Minibinder design against osmotically inducible protein C

An arginine on a helix of bacterial osmotically inducible protein C stood out at this site, with two helices and a loop of the 93-residue starting minibinder gathered around it. All structures and binding effects described here were computed, not measured, and remain predictions however reasonable they look.

Target sequence: MAEITSNSPPHVIVRGNSAGFAQAVEIGEHRLAGDEPVAFGGTNTGPSPYDLLLASLGTCTSMTISFYARRRGWPLETVIVSLYHSKIHAIDCAECETKEGKIDRIEREIHLTGPLTDEQRSKLMEIADRCPVHQTLTSEINIRTRAA

Starting binder: NLYEGATPREMRDTVRDMRAVARALEANAPARDMKRPLRNIRRFLRRVGNPELEGQLDMIERAEELAEAGDDENFDLLLPEYLMLNSGLLRAQ

The predicted pose of the binder on its target:
């Protein structure tokens, strides 16, 4: 175990440089890019950091709904998840524990197709909240930083 | 190291049991078919005893109980959490 851990590569590697915002992202054997739009000083060669955050939540949401429907034998056909991010004043969020400053709000719209009953649709919408990425984003996150 | 003290054999056996659960889920098998591999995973996590794995252990124990009871509806509610928490163990191999 210790030998495997000491020799294991990092799960996610992000490489950039001082020339701009473009990033090369390595996740195991997968390759993708990050950047910013030209209007914001990037070269538009990949999604922004917040786009990637939303994509992570959307992917998890879709996978979770699809897997649950398969287990139940329900006739789900497609899942489309549309996500939006904004910053809001804490004053404008009565249900939030934070009472001052700004809060990140993510709105998630879910479209389900297939000959589902109303009860099945309602259950699948409830299941969206059980997505592990959703749970992580709504819980305390401890980020530890060190120089390598 | 989350799994400090585990032998290579114990790690291989636990990965095998996790894959057995994954295969049963893919085959849409009833929860009770996963009772034995879940029990083995629970025993491994308890033996390792790492406090940072308490959430995973609690979830596995709930899954085992529901599998023993044949409670497919409540078992299926745990699946997203199960998949998330156990992916790290597979990567450690």
């Amino acid at each position: 175990m210790a030998e495997i851990t000491s020799n294991s590569p990092p799960h996610v590697i992000v490489r950039g440089n001082s020339a701009g915002f473009a990033q090369a992202v390595e996740i195991g054997e997968h390759r993708l890019a990050g950047d910013e739009p030209v209007a914001f000083g990037g070269t538009n060669t990949g999604p922004s950091p917040y786009d990637l955050l939303l994509a992570s939540l959307g992917t998890c949401t879709s996978m979770t709904i699809s897997f649950y429907a398969r287990r139940r034998g329900w006739p789900l056909e497609t899942v489309i998840v549309s996500l939006y991010h904004s910053k809001i004043h804490a004053i404008d969020c009565a249900e939030c524990e934070t009472k001052e400053g700004k809060i990140d709000r993510i709105e998630r719209e879910i479209h389900l197709t297939g000959p589902l009953t109303d009860e099945q649709r309602s259950k699948l919408m409830e299941i969206a909240d059980r997505c592990p990425v959703h749970q992580t984003l709504t819980s305390e996150i401890n980020i530890r930083t060190r120089a390598a | 190291n989350l799994y400090e003290g585990a032998t290579p054999r114990e790690m291989r056996d636990t990965v095998r049991d996790m894959r057995a659960v994954a295969r049963a889920l893919e085959a849409n098998a009833p929860a009770r078919d996963m009772k034995r591999p879940l029990r083995n995973i629970r025993r491994f996590l308890r033996r390792v005893g790492n406090p940072e794995l308490e959430g995973q252990l609690d979830m596995i124990e709930r899954a085992e109980e529901l599998a023993e009871a044949g409670d497919d509806e409540n078992f299926d509610l745990l699946l997203p959490e199960y998949l998330m928490l156990n992916s790290g163990l597979l990567r450690a191999q």

That arginine was R71. Binder L25, N28, A29 and L79 met it, and binder D76 formed salt bridges with it and neighboring R72. The binder's fourth helix continued across target Y68, F67, T64 and P132. Each mutant was made from the best design so far, called the parent, and compared with it.

The first mutant, E73Y, replaced a fourth-helix glutamate that only grazed target R72. The change was predicted to be harmful. No reliable pose emerged, so contacts could not explain the result, though losing an acid beside a basic patch may have mattered.

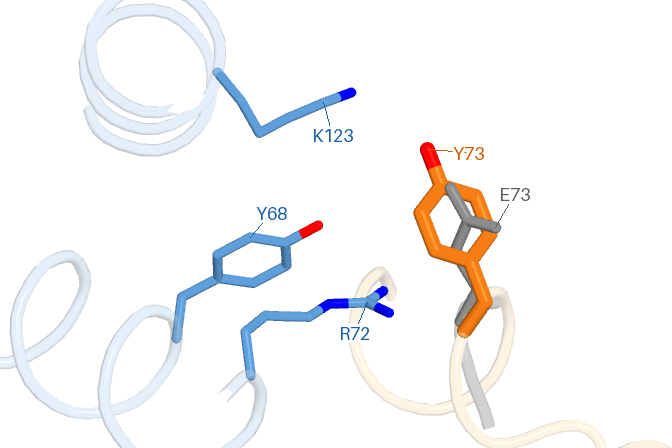
E73Y is shown with the old side chain gray, the new one orange, and target Y68, R72 and K123 blue. Here and below, any dashes link polar atoms that lie close in one sampled model; the text follows the consensus of the predictions, so the two can differ.

A92D altered the far end of that helix, where alanine brushed target I4. It was predicted to be harmless but no improvement, and the parent stayed. The aspartate brushed target E3 instead, apparently trading one marginal contact for another.

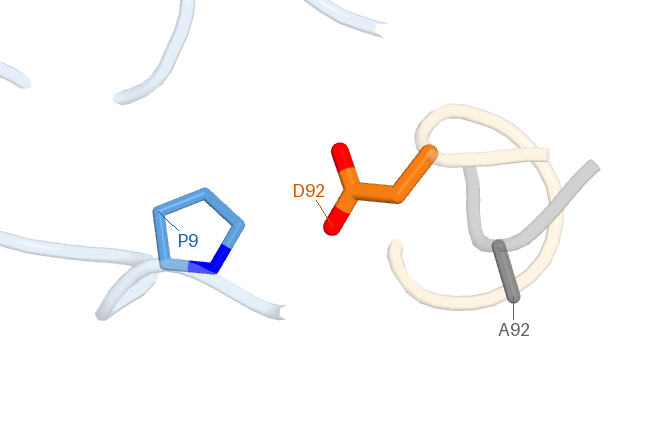
A92D is shown near target P9, with the old binder laid onto the new pose.

A24F+A29V+L79Y changed residues around target R71. Binder A24 lay just within its reach, A29 made a backbone hydrogen bond to it, and L79 rested against both it and target F67. Together the changes were predicted to be harmful. The binder could not be placed with confidence. Larger side chains may have crowded the arginine, but no single change could be blamed.

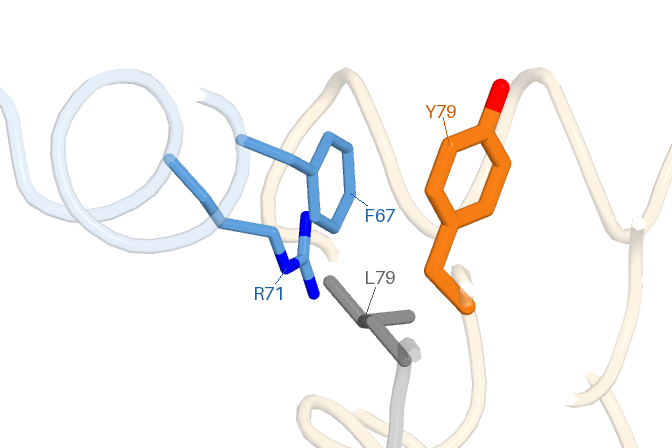
L79Y is shown with target F67 and R71.

In E26R+P37A+A92Q, the old glutamate had made a backbone hydrogen bond to target R70, the proline had no lasting target contact, and the alanine had skimmed target I4. The predicted effect was neutral. The pose shifted and none of the new residues held a contact, suggesting that the bond from position 26 was dispensable here.

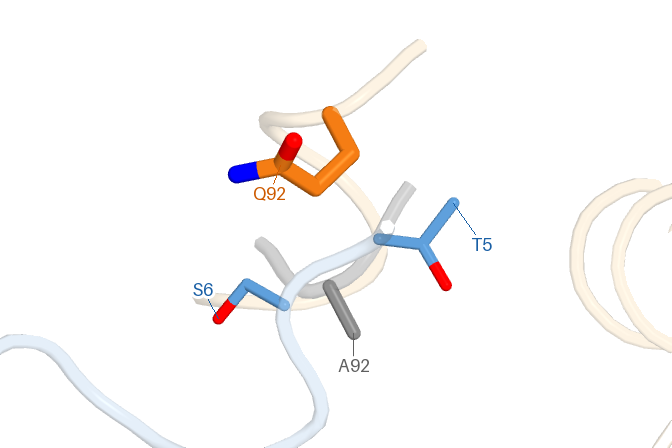
A92Q is shown with target T5 and S6, the old binder overlaid on the new pose.

A6I enlarged a binder loop alanine that had no stable partner on the target. This was predicted to be harmless. Isoleucine found no partner either, and a new hydrogen bond from binder N28 to the backbone of target R70 brought no evident benefit.

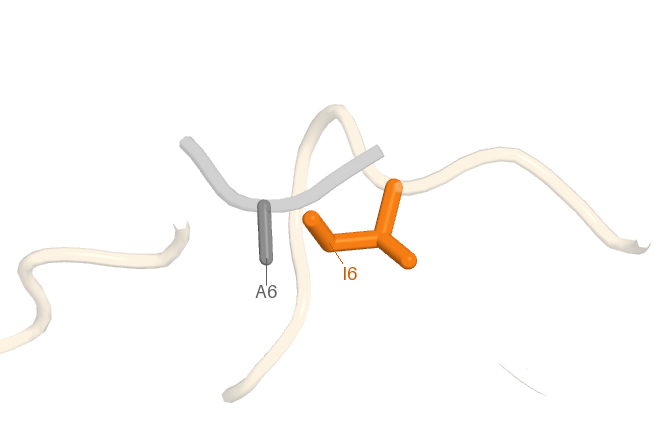
A6I is shown with no target residue close enough to draw.

Q93D replaced the binder's last residue, which lightly touched target I4. The prediction was essentially unchanged. The aspartate made a backbone-to-backbone hydrogen bond with target A2, but a link between two probably flexible chain ends may be worth little.

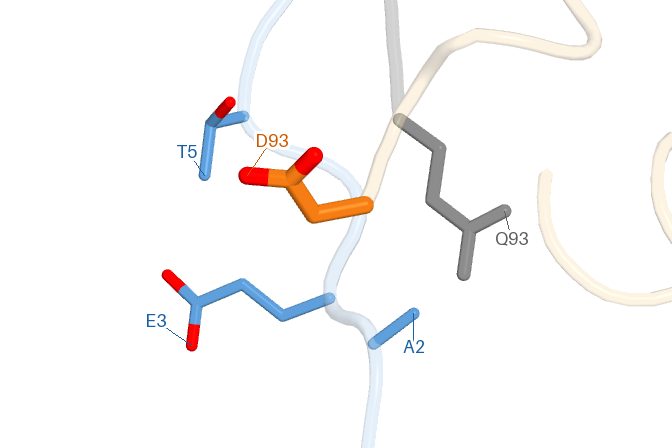
Q93D is shown with target A2, E3 and T5, the old binder laid onto the new pose.

F75Y added a hydroxyl to a fourth-helix phenylalanine at the fringe of target R71. Harm was predicted, and the mutant had no dependable pose. The ring may have served mainly the binder's own packing, where a polar group could be costly.

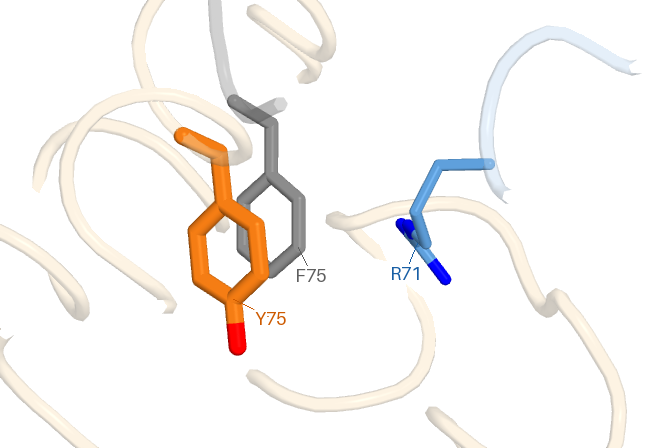
F75Y is shown beside target R71.

L77M exchanged a leucine lying against target Y68 and R130. The swap was predicted to be harmless. In a shifted pose, methionine kept both partners and also reached target I127, so either hydrophobic side chain seemed adequate.

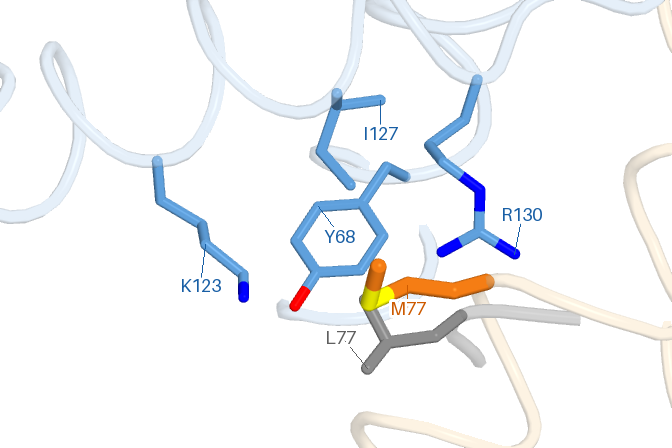
L77M is shown among target Y68, K123, I127 and R130.

M84Y put a ring where methionine had leaned on target P132. It came out neutral in the prediction. Tyrosine kept that contact as the pose moved, while binder N28 gained a bond to the target R70 backbone and binder L77 lost target R130. These small differences may have cancelled.

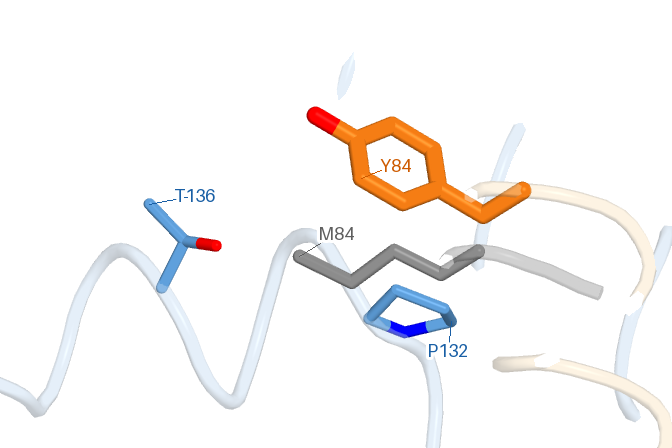
M84Y is shown with target P132 and T136.

L83I moved the branch point of a side chain resting on target F67. This too was predicted to be harmless. Isoleucine, of the same size and similarly hydrophobic, preserved the contact. Binder L2 and R91 picked up target P9 and P10 respectively, without apparent advantage.

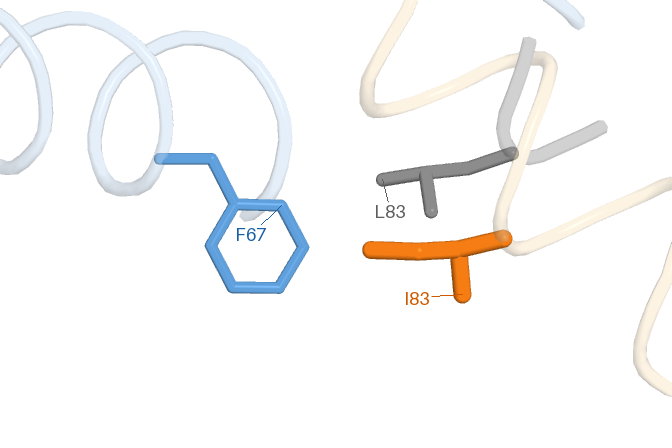
L83I is shown against target F67.

F75H+D76N+P80Y was made with the starting design still the parent. Binder F75 had grazed target R71, D76 had paired with target R71 and R72 and touched Y68, and P80 had sat on target T64 and P132. The set was predicted to be neutral and was not kept. In a shifted pose, Y80 hydrogen-bonded to T64 and lay against T64, F67 and P132. N76 still touched R71 but had no salt bridges, H75 held no target contact, and binder L83 left F67. Gains and losses plausibly offset each other, though this mutant could not separate them.

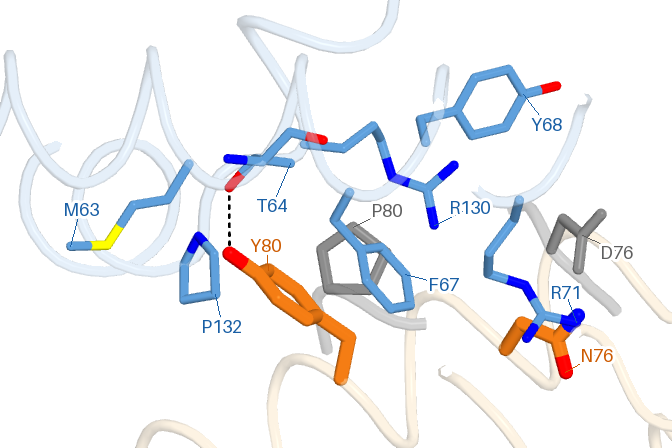
P80Y and D76N are shown with target M63, T64, F67, Y68, R71, R130 and P132.

P80F changed only the proline over target T64 and P132. It was predicted to be helpful by a large margin, and this mutant became the parent. Phenylalanine kept those partners and added target M63 and F67. As the pose shifted, binder E73 hydrogen-bonded to target Y68 and binder N28 to the target R70 backbone, while binder D76 and L77 left Y68 and binder L79 left R71. The ring probably filled a hydrophobic patch that proline covered poorly, and removing proline may also have steadied the helix. Tyrosine could have offered much the same, so its hydroxyl or its companion changes may have masked a benefit earlier.

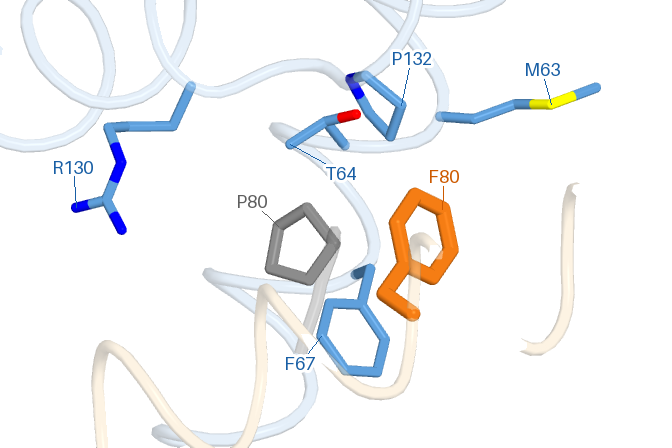
P80F is shown with target M63, T64, F67, R130 and P132.

D76Y replaced the aspartate that now touched target F67 and R71 and formed salt bridges with R71 and R72. Against the new parent, it was predicted to be harmful. Tyrosine retained the packing and hydrogen-bonded to R71, and binder Y3 and M11 reached target P9 and N7, but the salt bridges were gone. Charge pairing therefore seemed valuable. Asparagine had lost it without a net penalty, but alongside a new ring at position 80 that may have compensated.

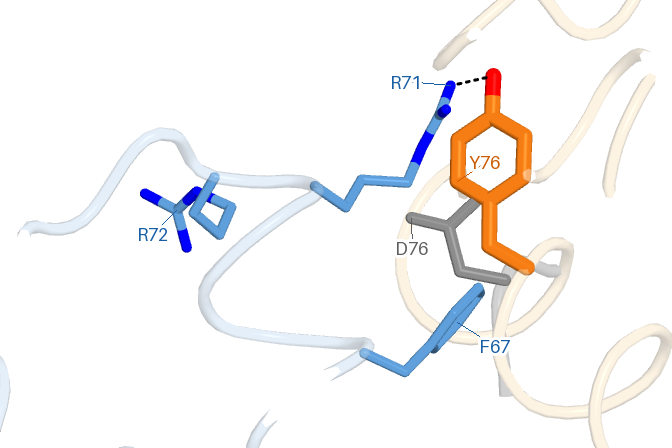
D76Y is shown with target F67, R71 and R72.

E65A+L66A+G88P trimmed two third-helix residues with no persistent target contact and replaced a fourth-helix glycine that just reached target P10. The combination was predicted to be helpful and was carried forward as the parent. P88 settled against target H11, while both alanines stayed out of the interface. That contact may have contributed, but proline usually strains a helix, and the alanines could have acted through the binder's fold. No change could be credited alone.

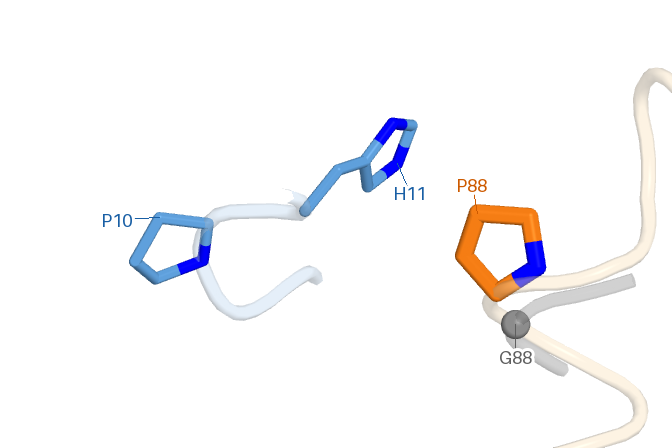
G88P is shown with target P10 and H11.

F75M removed the ring that made only glancing contact with target R71. The change was predicted to be harmful, and the parent stood. Methionine touched R71 just as faintly, so the interface offered no explanation. With the tyrosine result, this suggested a structural role for phenylalanine, with any cost of histidine perhaps hidden by the changes that accompanied it.

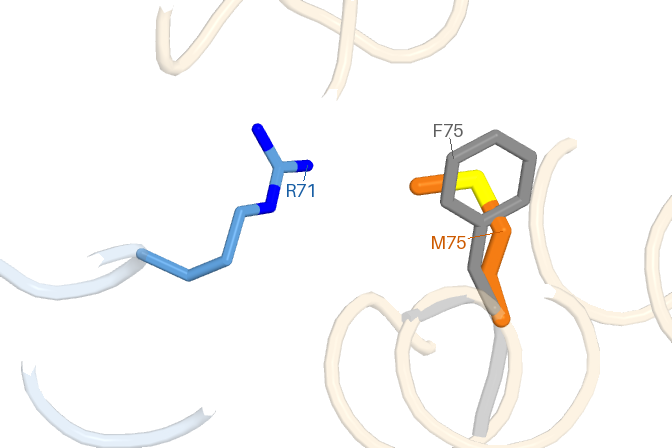
F75M is shown next to target R71.

The best design overall carried E65A+L66A+P80F+G88P. It was predicted to be far better than the start, with a confidently modelled interface.

Final binder: NLYEGATPREMRDTVRDMRAVARALEANAPARDMKRPLRNIRRFLRRVGNPELEGQLDMIERAEAAAEAGDDENFDLLLFEYLMLNSPLLRAQ

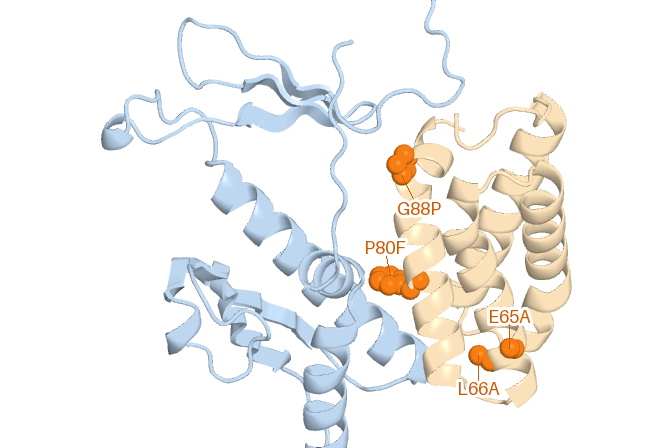
The final complex is shown with the target pale blue, the binder pale orange, and side chains that differ from the start as orange spheres.

Above all, the predictions favored phenylalanine at binder position 80, covering target M63, T64, F67 and P132. They also favored acids facing the basic residues nearby: binder D76 for target R71 and R72, and binder E73, which in the final model paired with target K123 and R130 and hydrogen-bonded to Y68, despite the like charge of target E126 close by. Binder L25 lay on target F67 and R71, while binder E26, N28 and A29 held R70 and R71 through hydrogen bonds involving backbone atoms. Binder positions 77, 83 and 84 accepted the other largely hydrophobic side chains tried, and P88 was favored as part of a set with A65 and A66. Changes near the binder's ends, at 6, 92 and 93, gained nothing. The predictions argued against trading either acid for tyrosine, replacing F75, or enlarging positions 24, 29 and 79 together around target R71.